The target is the cryptic polo box 1 (CPB1) domain of Drosophila melanogaster PLK4, a kinase that controls centriole duplication.

Target sequence: EDRISVPPLNTKRLLPTRYKTKNAIMSILRNGEVVLEFLKFRPTYNEDRINDICRISDDGQRIIIYQPDPGRGLPVREQPPDLQIPSGDCVYNYDNLPSKHWKKYIYGARFVGLVKSK

The binder is a 120-residue nanobody that starts as: DVQLVESGGGLVQAGGSLRLSCAASGFTSSDNIEYWGRQAPGKGREWVSFIIWKDGEIAYASSVKGRFTISRDNAKNTLYLQMNNLKPEDTALYYCAKIEVFRGGVERSWGQGTQVTVSS

The predicted pose of the binder on its target:
Amino acid sequence: EDRISVPPLNTKRLLPTRYKTKNAIMSILRNGEVVLEFLKFRPTYNEDRINDICRISDDGQRIIIYQPDPGRGLPVREQPPDLQIPSGDCVYNYDNLPSKHWKKYIYGARFVGLVKSK
Amino acid sequence: DVQLVESGGGLVQAGGSLRLSCAASGFTSSDNIEYWGRQAPGKGREWVSFIIWKDGEIAYASSVKGRFTISRDNAKNTLYLQMNNLKPEDTALYYCAKIEVFRGGVERSWGQGTQVTVSS
């Protein structure tokens, strides 16, 4: 099986920012953490809701991935939701991130890369 | 070989306060998440509060926000949970947990827990 196709991201010297796209809201926080809010349309609410959250440390090594409100999702707000750790073990290291989560990390790495290119 | 030992539990009347302690030893990583969880009889485990060492980031479950305060004494390697305005629904086994993040993996460690019982 392939290893993840990007090196660990880092947010060294980057300013806080927040970008909204069709499928995700991507933020760099004051502490350098990257927060990805992955959206899913929910017919019950007739709106996109936050379905998965991926939080990546400033050095790209600690990854926390969870569903903040399974079945419902959370409403989109001006800031990412407060950090939560679900009762299950959703904390990973870059070297051991399961392949099912690689696309999420790559989204974050590409976002950070775009911010650096500006 | 992380060892976590909770203390400070007991029986308290509603409206009262308790301070839980979790003494930690044997850890090797500088990138840790420490948290308090609880489990009430007949219910699943729920997180209560956590702190991420590297970032200093703290979070609380909505059910305890404003009443509980997590803190840490780095010199003593001890995690605390100050619980104020306790309610009968706070009755549970409280445990501390540590998630160490290091090259090659993540390890989780748990204490055995300390019982908190809040009487009406």
């Amino acid at each position: 099986e392939d290893r993840i196709s990007v090196p660990p991201l880092n947010t060294k010297r980057l300013l806080p920012t927040r970008y909204k796209t069709k499928n995700a809201i991507m933020s760099i926080l004051r502490n350098g953490e990257v927060v990805l809010e992955f959206l899913k349309f929910r017919p019950t609410y007739n709106e996109d809701r936050i379905n998965d959250i991926c939080r990546i440390s400033d050095d790209g090594q600690r990854i926390i991935i969870y569903q903040p409100d399974p079945g419902r999702g959370l409403p989109v707000r001006e800031q990412p939701p407060d950090l939560q750790i679900p009762s299950g073990d959703c904390v990973y290291n870059y070297d051991n991130l399961p392949s099912k989560h690689w696309k999420k990390y790559i989204y974050g790495a590409r976002f950070v890369g775009l911010v650096k290119s500006k | 070989d992380v060892q976590l030992v909770e203390s400070g539990g007991g029986l308290v009347q509603a409206g009262g306060s308790l301070r839980l302690s979790c003494a930690a030893s044997g850890f090797t990583s500088s990138d840790n998440i420490e948290y308090w969880g609880r489990q009430a009889p007949g219910k699943g485990r729920e997180w209560v509060s956590f702190i991420i060492w590297k970032d200093g980031e703290i979070a609380y479950a909505s059910s305890v926000k404003g009443r509980f305060t997590i803190s840490r004494d780095n010199a003593k390697n001890t995690l605390y949970l100050q619980m104020n305005n306790l309610k009968p629904e706070d009755t549970a086994l409280y445990y501390c947990a540590k998630i160490e993040v290091f090259r090659g993996g993540v390890e989780r460690s748990w204490g055995q827990g300390t019982q908190v019982t809040v009487s009406s």

Residues are numbered sequentially along each chain, not by an antibody scheme. The site on the target includes a charged patch (E33, R55, D58, D59 and R62) and a stretch from D82 to N96 that runs through a loop, a short helical turn and a strand. All structures and binding effects described here come from computation rather than experiment. Each variant is compared with the parent sequence, meaning the best design up to that point.

Q: What does W53->Q + E57->Y, in the binder's CDR2, do?

A: Predicted binding is stronger, and both mutations are kept. Binder E57 forms a salt bridge with target R55 but lies near the like-charged E33. Y57 gives up both interactions and hydrogen bonds to the backbone of target L83, against which it still packs. Nearby, binder D55 trades its salt bridge with target R62 for a hydrogen bond to N31. Position 53 has no steady contact in either form, but neither mutation can be credited alone.

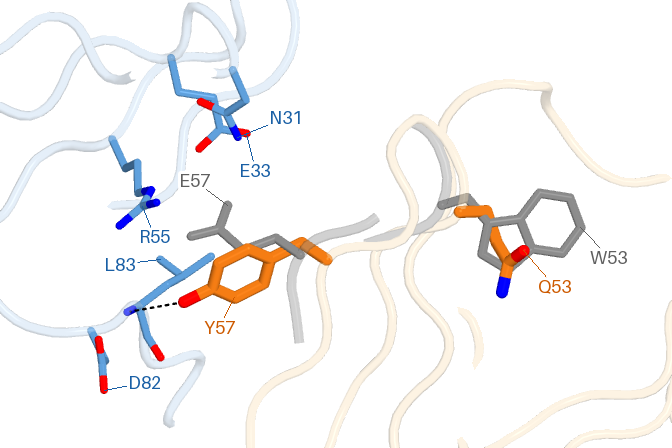
W53->Q + E57->Y near target E33, R55 and L83, with old side chains in gray, new ones in orange and target residues in blue. These views use one predicted model apiece and draw its polar contacts as dashes; the text follows the consensus of the predictions, so the two can differ.

Q: How does Y57->L + A59->W, also in CDR2, compare?

A: Predicted affinity is lower, so the parent sequence stands. Leucine lacks the hydroxyl to hydrogen bond with target L83, and the bulky W59 only grazes target L83 and Q84. Binder K54 also loses its salt bridge with target D59. Either mutation could be responsible.

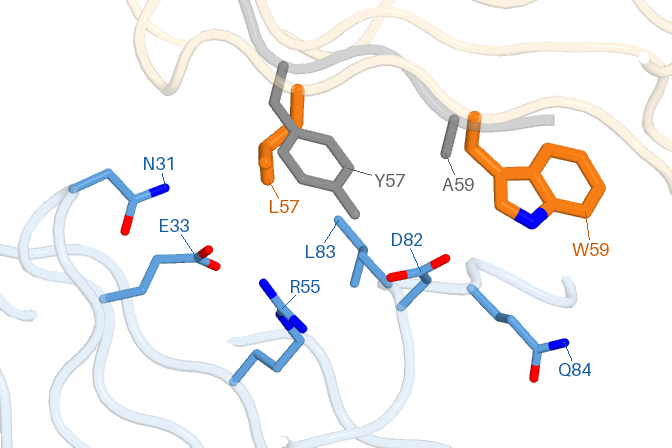
Y57->L + A59->W beside target R55, L83 and Q84.

Q: What happens with V101->N in CDR3?

A: Predicted binding is far weaker, and valine stays. Binder V101 rests against target R62 and N93, whereas with asparagine the nanobody cannot be placed reliably. The two side chains are similar in size, which suggests that this spot needs a nonpolar surface.

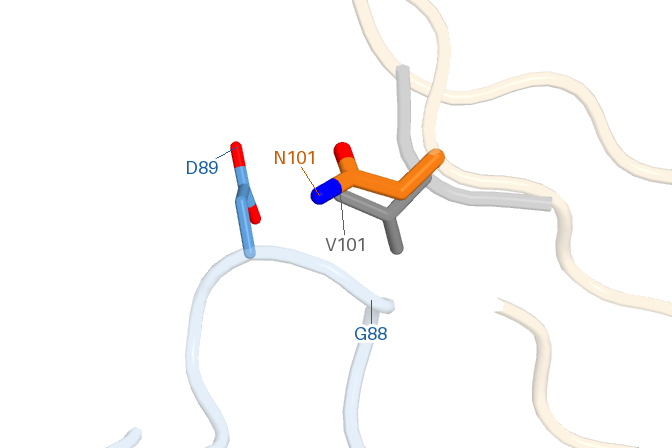
V101->N, with the parent binder laid onto the variant's pose and target G88 and D89 drawn.

Q: How does R103->P in CDR3 fare?

A: Predicted affinity is essentially unchanged, and the mutation is not adopted. Both arginine and proline only brush target N93 and D95, so there seems little to lose or gain.

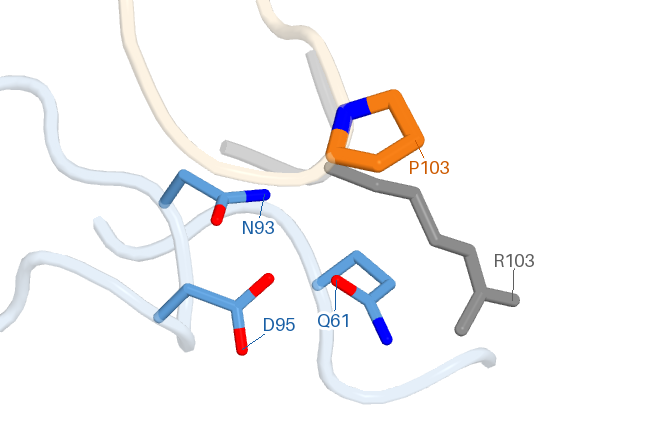
R103->P near target Q61, N93 and D95.

Q: What is the effect of D55->I in CDR2?

A: It is predicted to strengthen binding and joins the parent sequence. Binder D55 hydrogen bonds to target N31 but holds a negative charge close to target E33. Isoleucine packs against E33 instead. Relief of repulsion, together with this packing, probably outweighs the lost hydrogen bond.

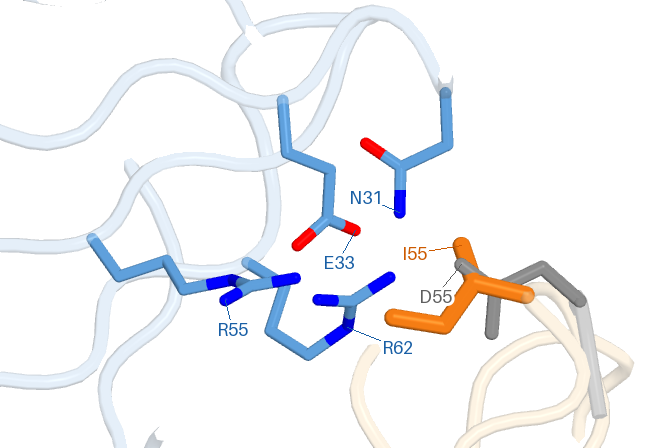
D55->I among target N31, E33, R55 and R62.

Q: What follows from K54->H + Y57->V in CDR2?

A: This variant is far inferior by the score and is dropped. Binder K54 pairs with target D59, while histidine merely skims R62. Valine loses the tyrosine's hydrogen bond and packing with target L83. CDR3 also loses backbone hydrogen bonds to target N93 and D95, so the pair may disturb the fit well beyond CDR2.

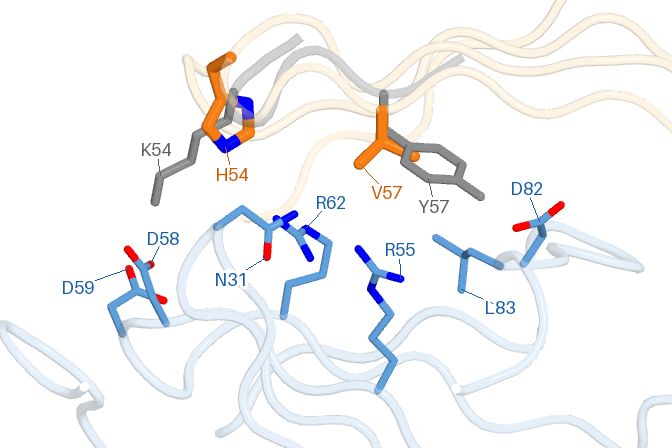
K54->H + Y57->V with target R55, D58, D59, R62 and L83.

Q: And I55->D + Y57->Q?

A: Predicted binding is weaker, and neither mutation is kept. Binder Q57 hydrogen bonds to target E33 and R55 in place of the tyrosine's contacts with L83, while D55 puts a negative charge back beside E33. The result agrees with the earlier preference for isoleucine at 55, although glutamine may contribute.

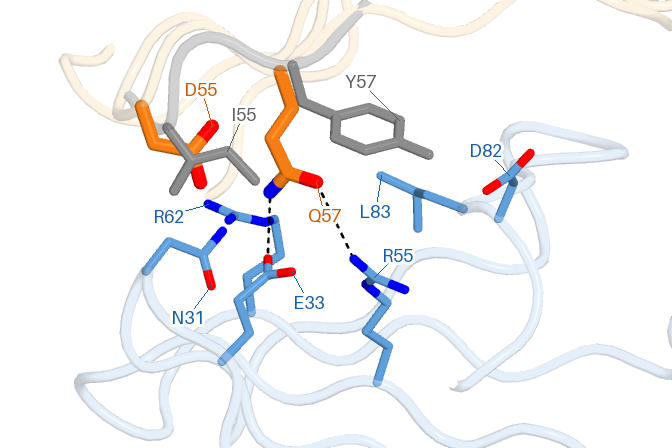
I55->D + Y57->Q facing target E33, R55 and L83.

Q: What does G104->S do in CDR3?

A: Predicted affinity is slightly higher, and serine is carried forward. Binder G104 makes backbone hydrogen bonds to target N93 and D95. S104 makes one to N96 instead, and binder R103 gains one to target N93. Serine is less flexible than glycine and may settle the loop into a marginally better shape.

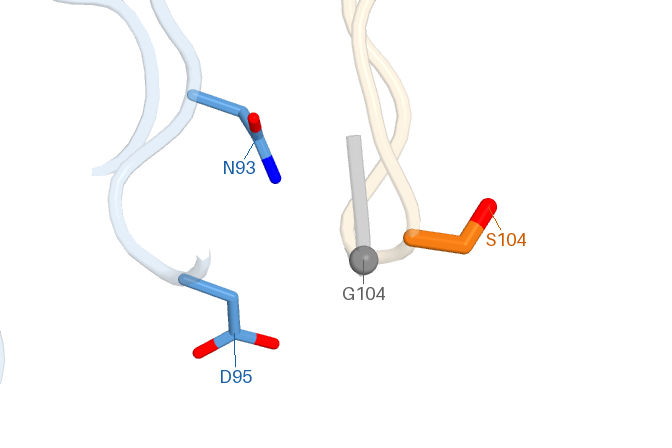
G104->S next to target N93 and D95.

Q: With S104 beside it, how does R103->P compare?

A: It is about level by the score, so arginine remains. Position 103 keeps its backbone hydrogen bond to target N93 with either residue, as is possible when a bond does not involve the side chain.

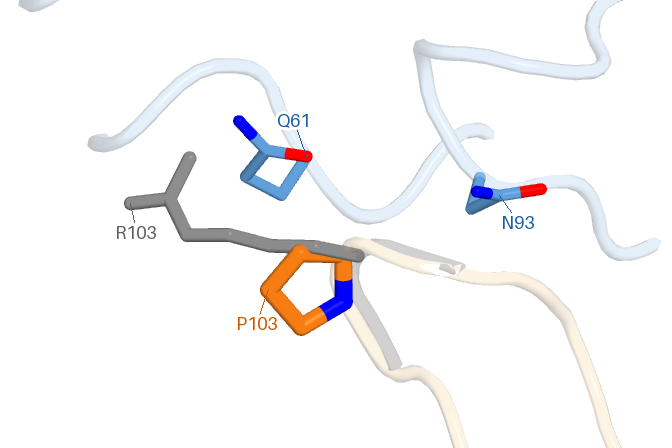
R103->P with target Q61 and N93.

Q: What about K54->Q in CDR2?

A: This mutation is predicted to weaken binding, and lysine is retained. Neutral glutamine loses the salt bridge to target D59 and makes only glancing contact with R62. Binder R103 gains a salt bridge to target D95, apparently without making up the loss. This single change points to the value of a positive charge at 54.

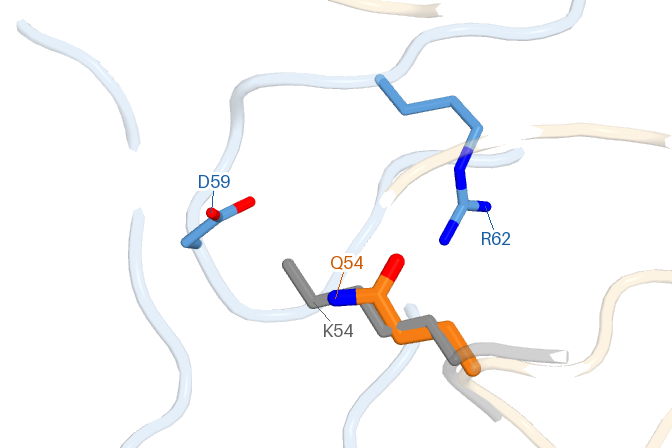
K54->Q near target D59 and R62.

Q: How does S30->R + Y57->E, spanning CDR1 and CDR2, fare?

A: The variant is superior by the score and becomes the parent sequence. Binder E57 gives up the tyrosine's contacts with target L83 and regains the salt bridge to R55, despite lying near E33. Binder K54 adds a salt bridge to target D58. R30 has no steady contact, and its share is unknown. Both exchanges between glutamate and tyrosine come with a second mutation, so they do not establish which residue suits position 57 better.

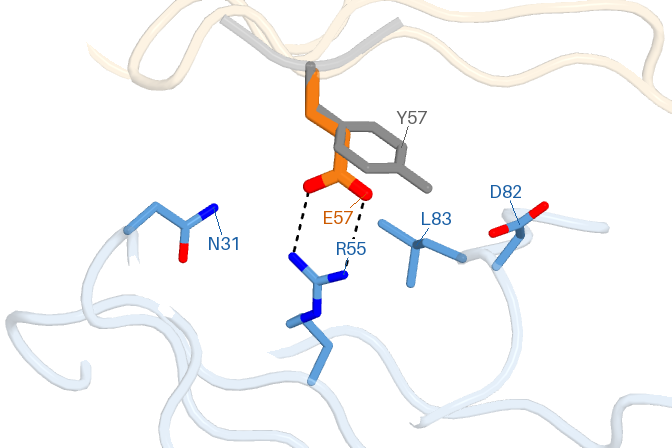
Y57->E beside target N31, R55, D82 and L83.

Q: What results from I55->E?

A: Predicted affinity is lower, and isoleucine stays. Glutamate packs against target N31 and E33 and reaches R62 for a salt bridge, but its charge sits close to both E33 and D58. Binder R108 also loses its salt bridge with target D89. As with aspartate at 55, repulsion plausibly costs more than the polar contact returns.

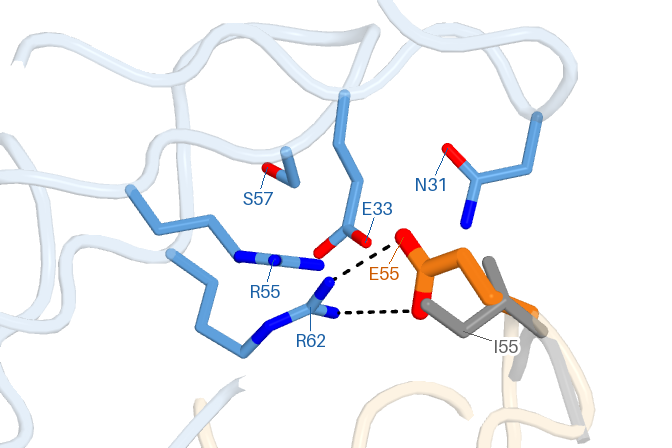
I55->E among target N31, E33, R55 and R62.

Q: What does R103->P do in the parent sequence carrying R30 and E57?

A: Predicted binding is again about the same, and the parent sequence is unchanged. The backbone hydrogen bond to target N93 persists, further suggesting that the arginine side chain adds little.

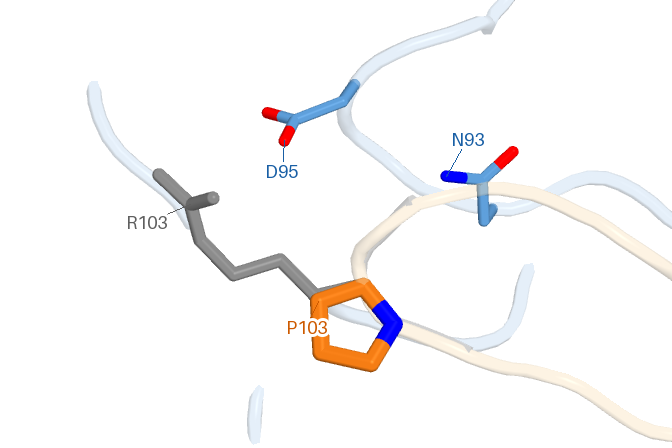
R103->P alongside target N93 and D95.

Q: What happens with D31->N + V106->L, in CDR1 and CDR3?

A: Predicted affinity is far lower, and both are discarded. In the parent sequence, binder D31 forms a salt bridge with target R62, and binder V106 nestles against target Y92 and N93. The variant has no dependable modelled placement. Lost charge or extra bulk could be the cause, but the contacts cannot distinguish them.

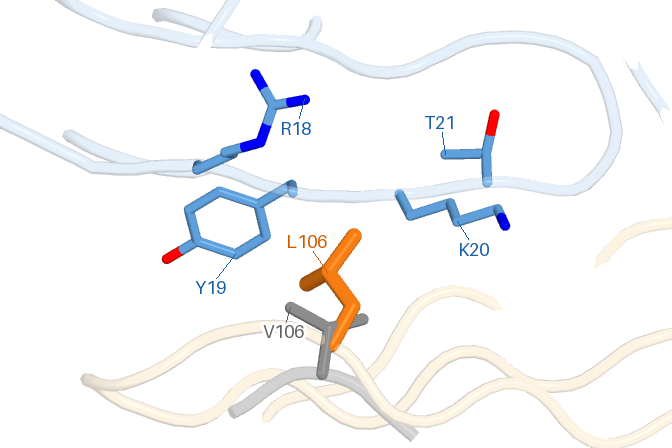
V106->L, with the parent binder laid onto the variant's pose and target R18, Y19, K20 and T21 drawn.

Q: How does E57->S + G105->Y, in CDR2 and CDR3, compare?

A: It is inferior by the score and is set aside. Serine loses the salt bridge to target R55, while Y105, like the glycine it replaces, hardly engages target N93 and N96. In the binder's framework, W47 loses packing with target I85 and P86, and K65 loses its salt bridge to target D82.

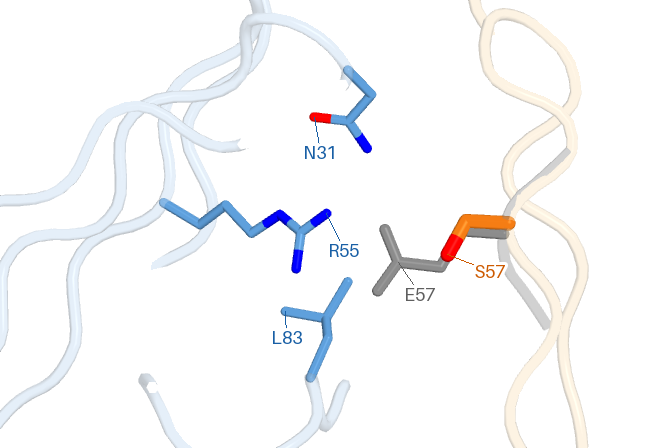
E57->S near target N31, R55 and L83.

Q: And E57->S on its own?

A: Predicted binding is weaker, so glutamate remains. The short serine only grazes target N31 and R55, and binder R108 loses its salt bridge with target D89. Serine is thus unfavorable even without Y105, probably because it replaces the R55 salt bridge with no firm contact.

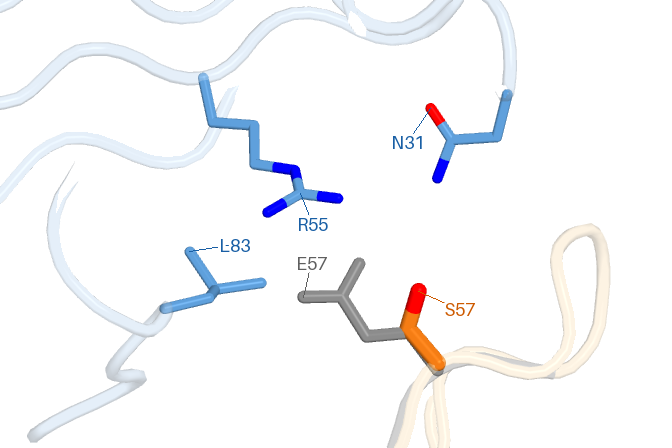
E57->S with target N31, R55 and L83.

The best design overall carries S30->R + W53->Q + D55->I + G104->S, with position 57 back at its starting glutamate. Its predicted binding is far stronger than that of the starting design, and its interface is modelled with confidence.

Final sequence: DVQLVESGGGLVQAGGSLRLSCAASGFTSRDNIEYWGRQAPGKGREWVSFIIQKIGEIAYASSVKGRFTISRDNAKNTLYLQMNNLKPEDTALYYCAKIEVFRSGVERSWGQGTQVTVSS

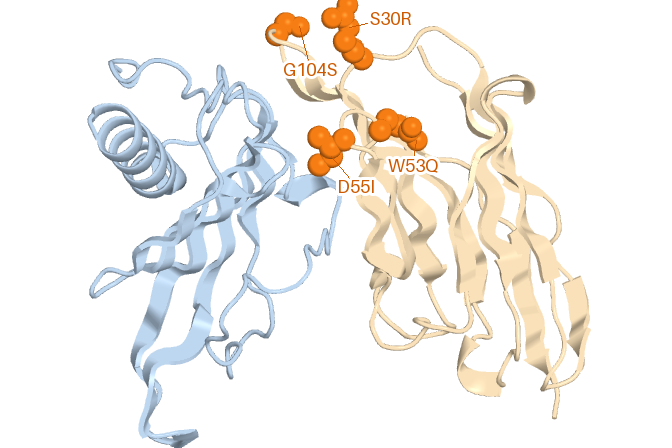
The whole final complex, with the target in pale blue, the binder in pale orange and side chains that differ from the start as orange spheres.

At the target's charged patch, the predictions favor careful placement of charge. Binder position 54 does best with a positive side chain facing target D58 and D59, and 55 with a nonpolar one against target E33. Position 57 appears to need a firm contact, such as glutamate with target R55 or tyrosine with target L83. Binder D31 pairs with target R62, though its contribution is not isolated.

Along the target's D82 to N96 stretch, binder I33, Y35, W47 and F50 together cover target L83 to P86, and binder I99 meets target G88 and V91. Binder K65 and R108 add salt bridges to target D82 and D89. These roles rest on modelled contacts alone. In CDR3, the predictions favor a small nonpolar residue at 101, perhaps also at 106, and backbone hydrogen bonds to target N93 and N96, with a slight preference for serine over glycine at 104. Position 103 accepts arginine or proline.

The predictions argue against an acid at 55, loss of the positive charge at 54, a short side chain such as serine at 57, and a polar residue such as asparagine at 101.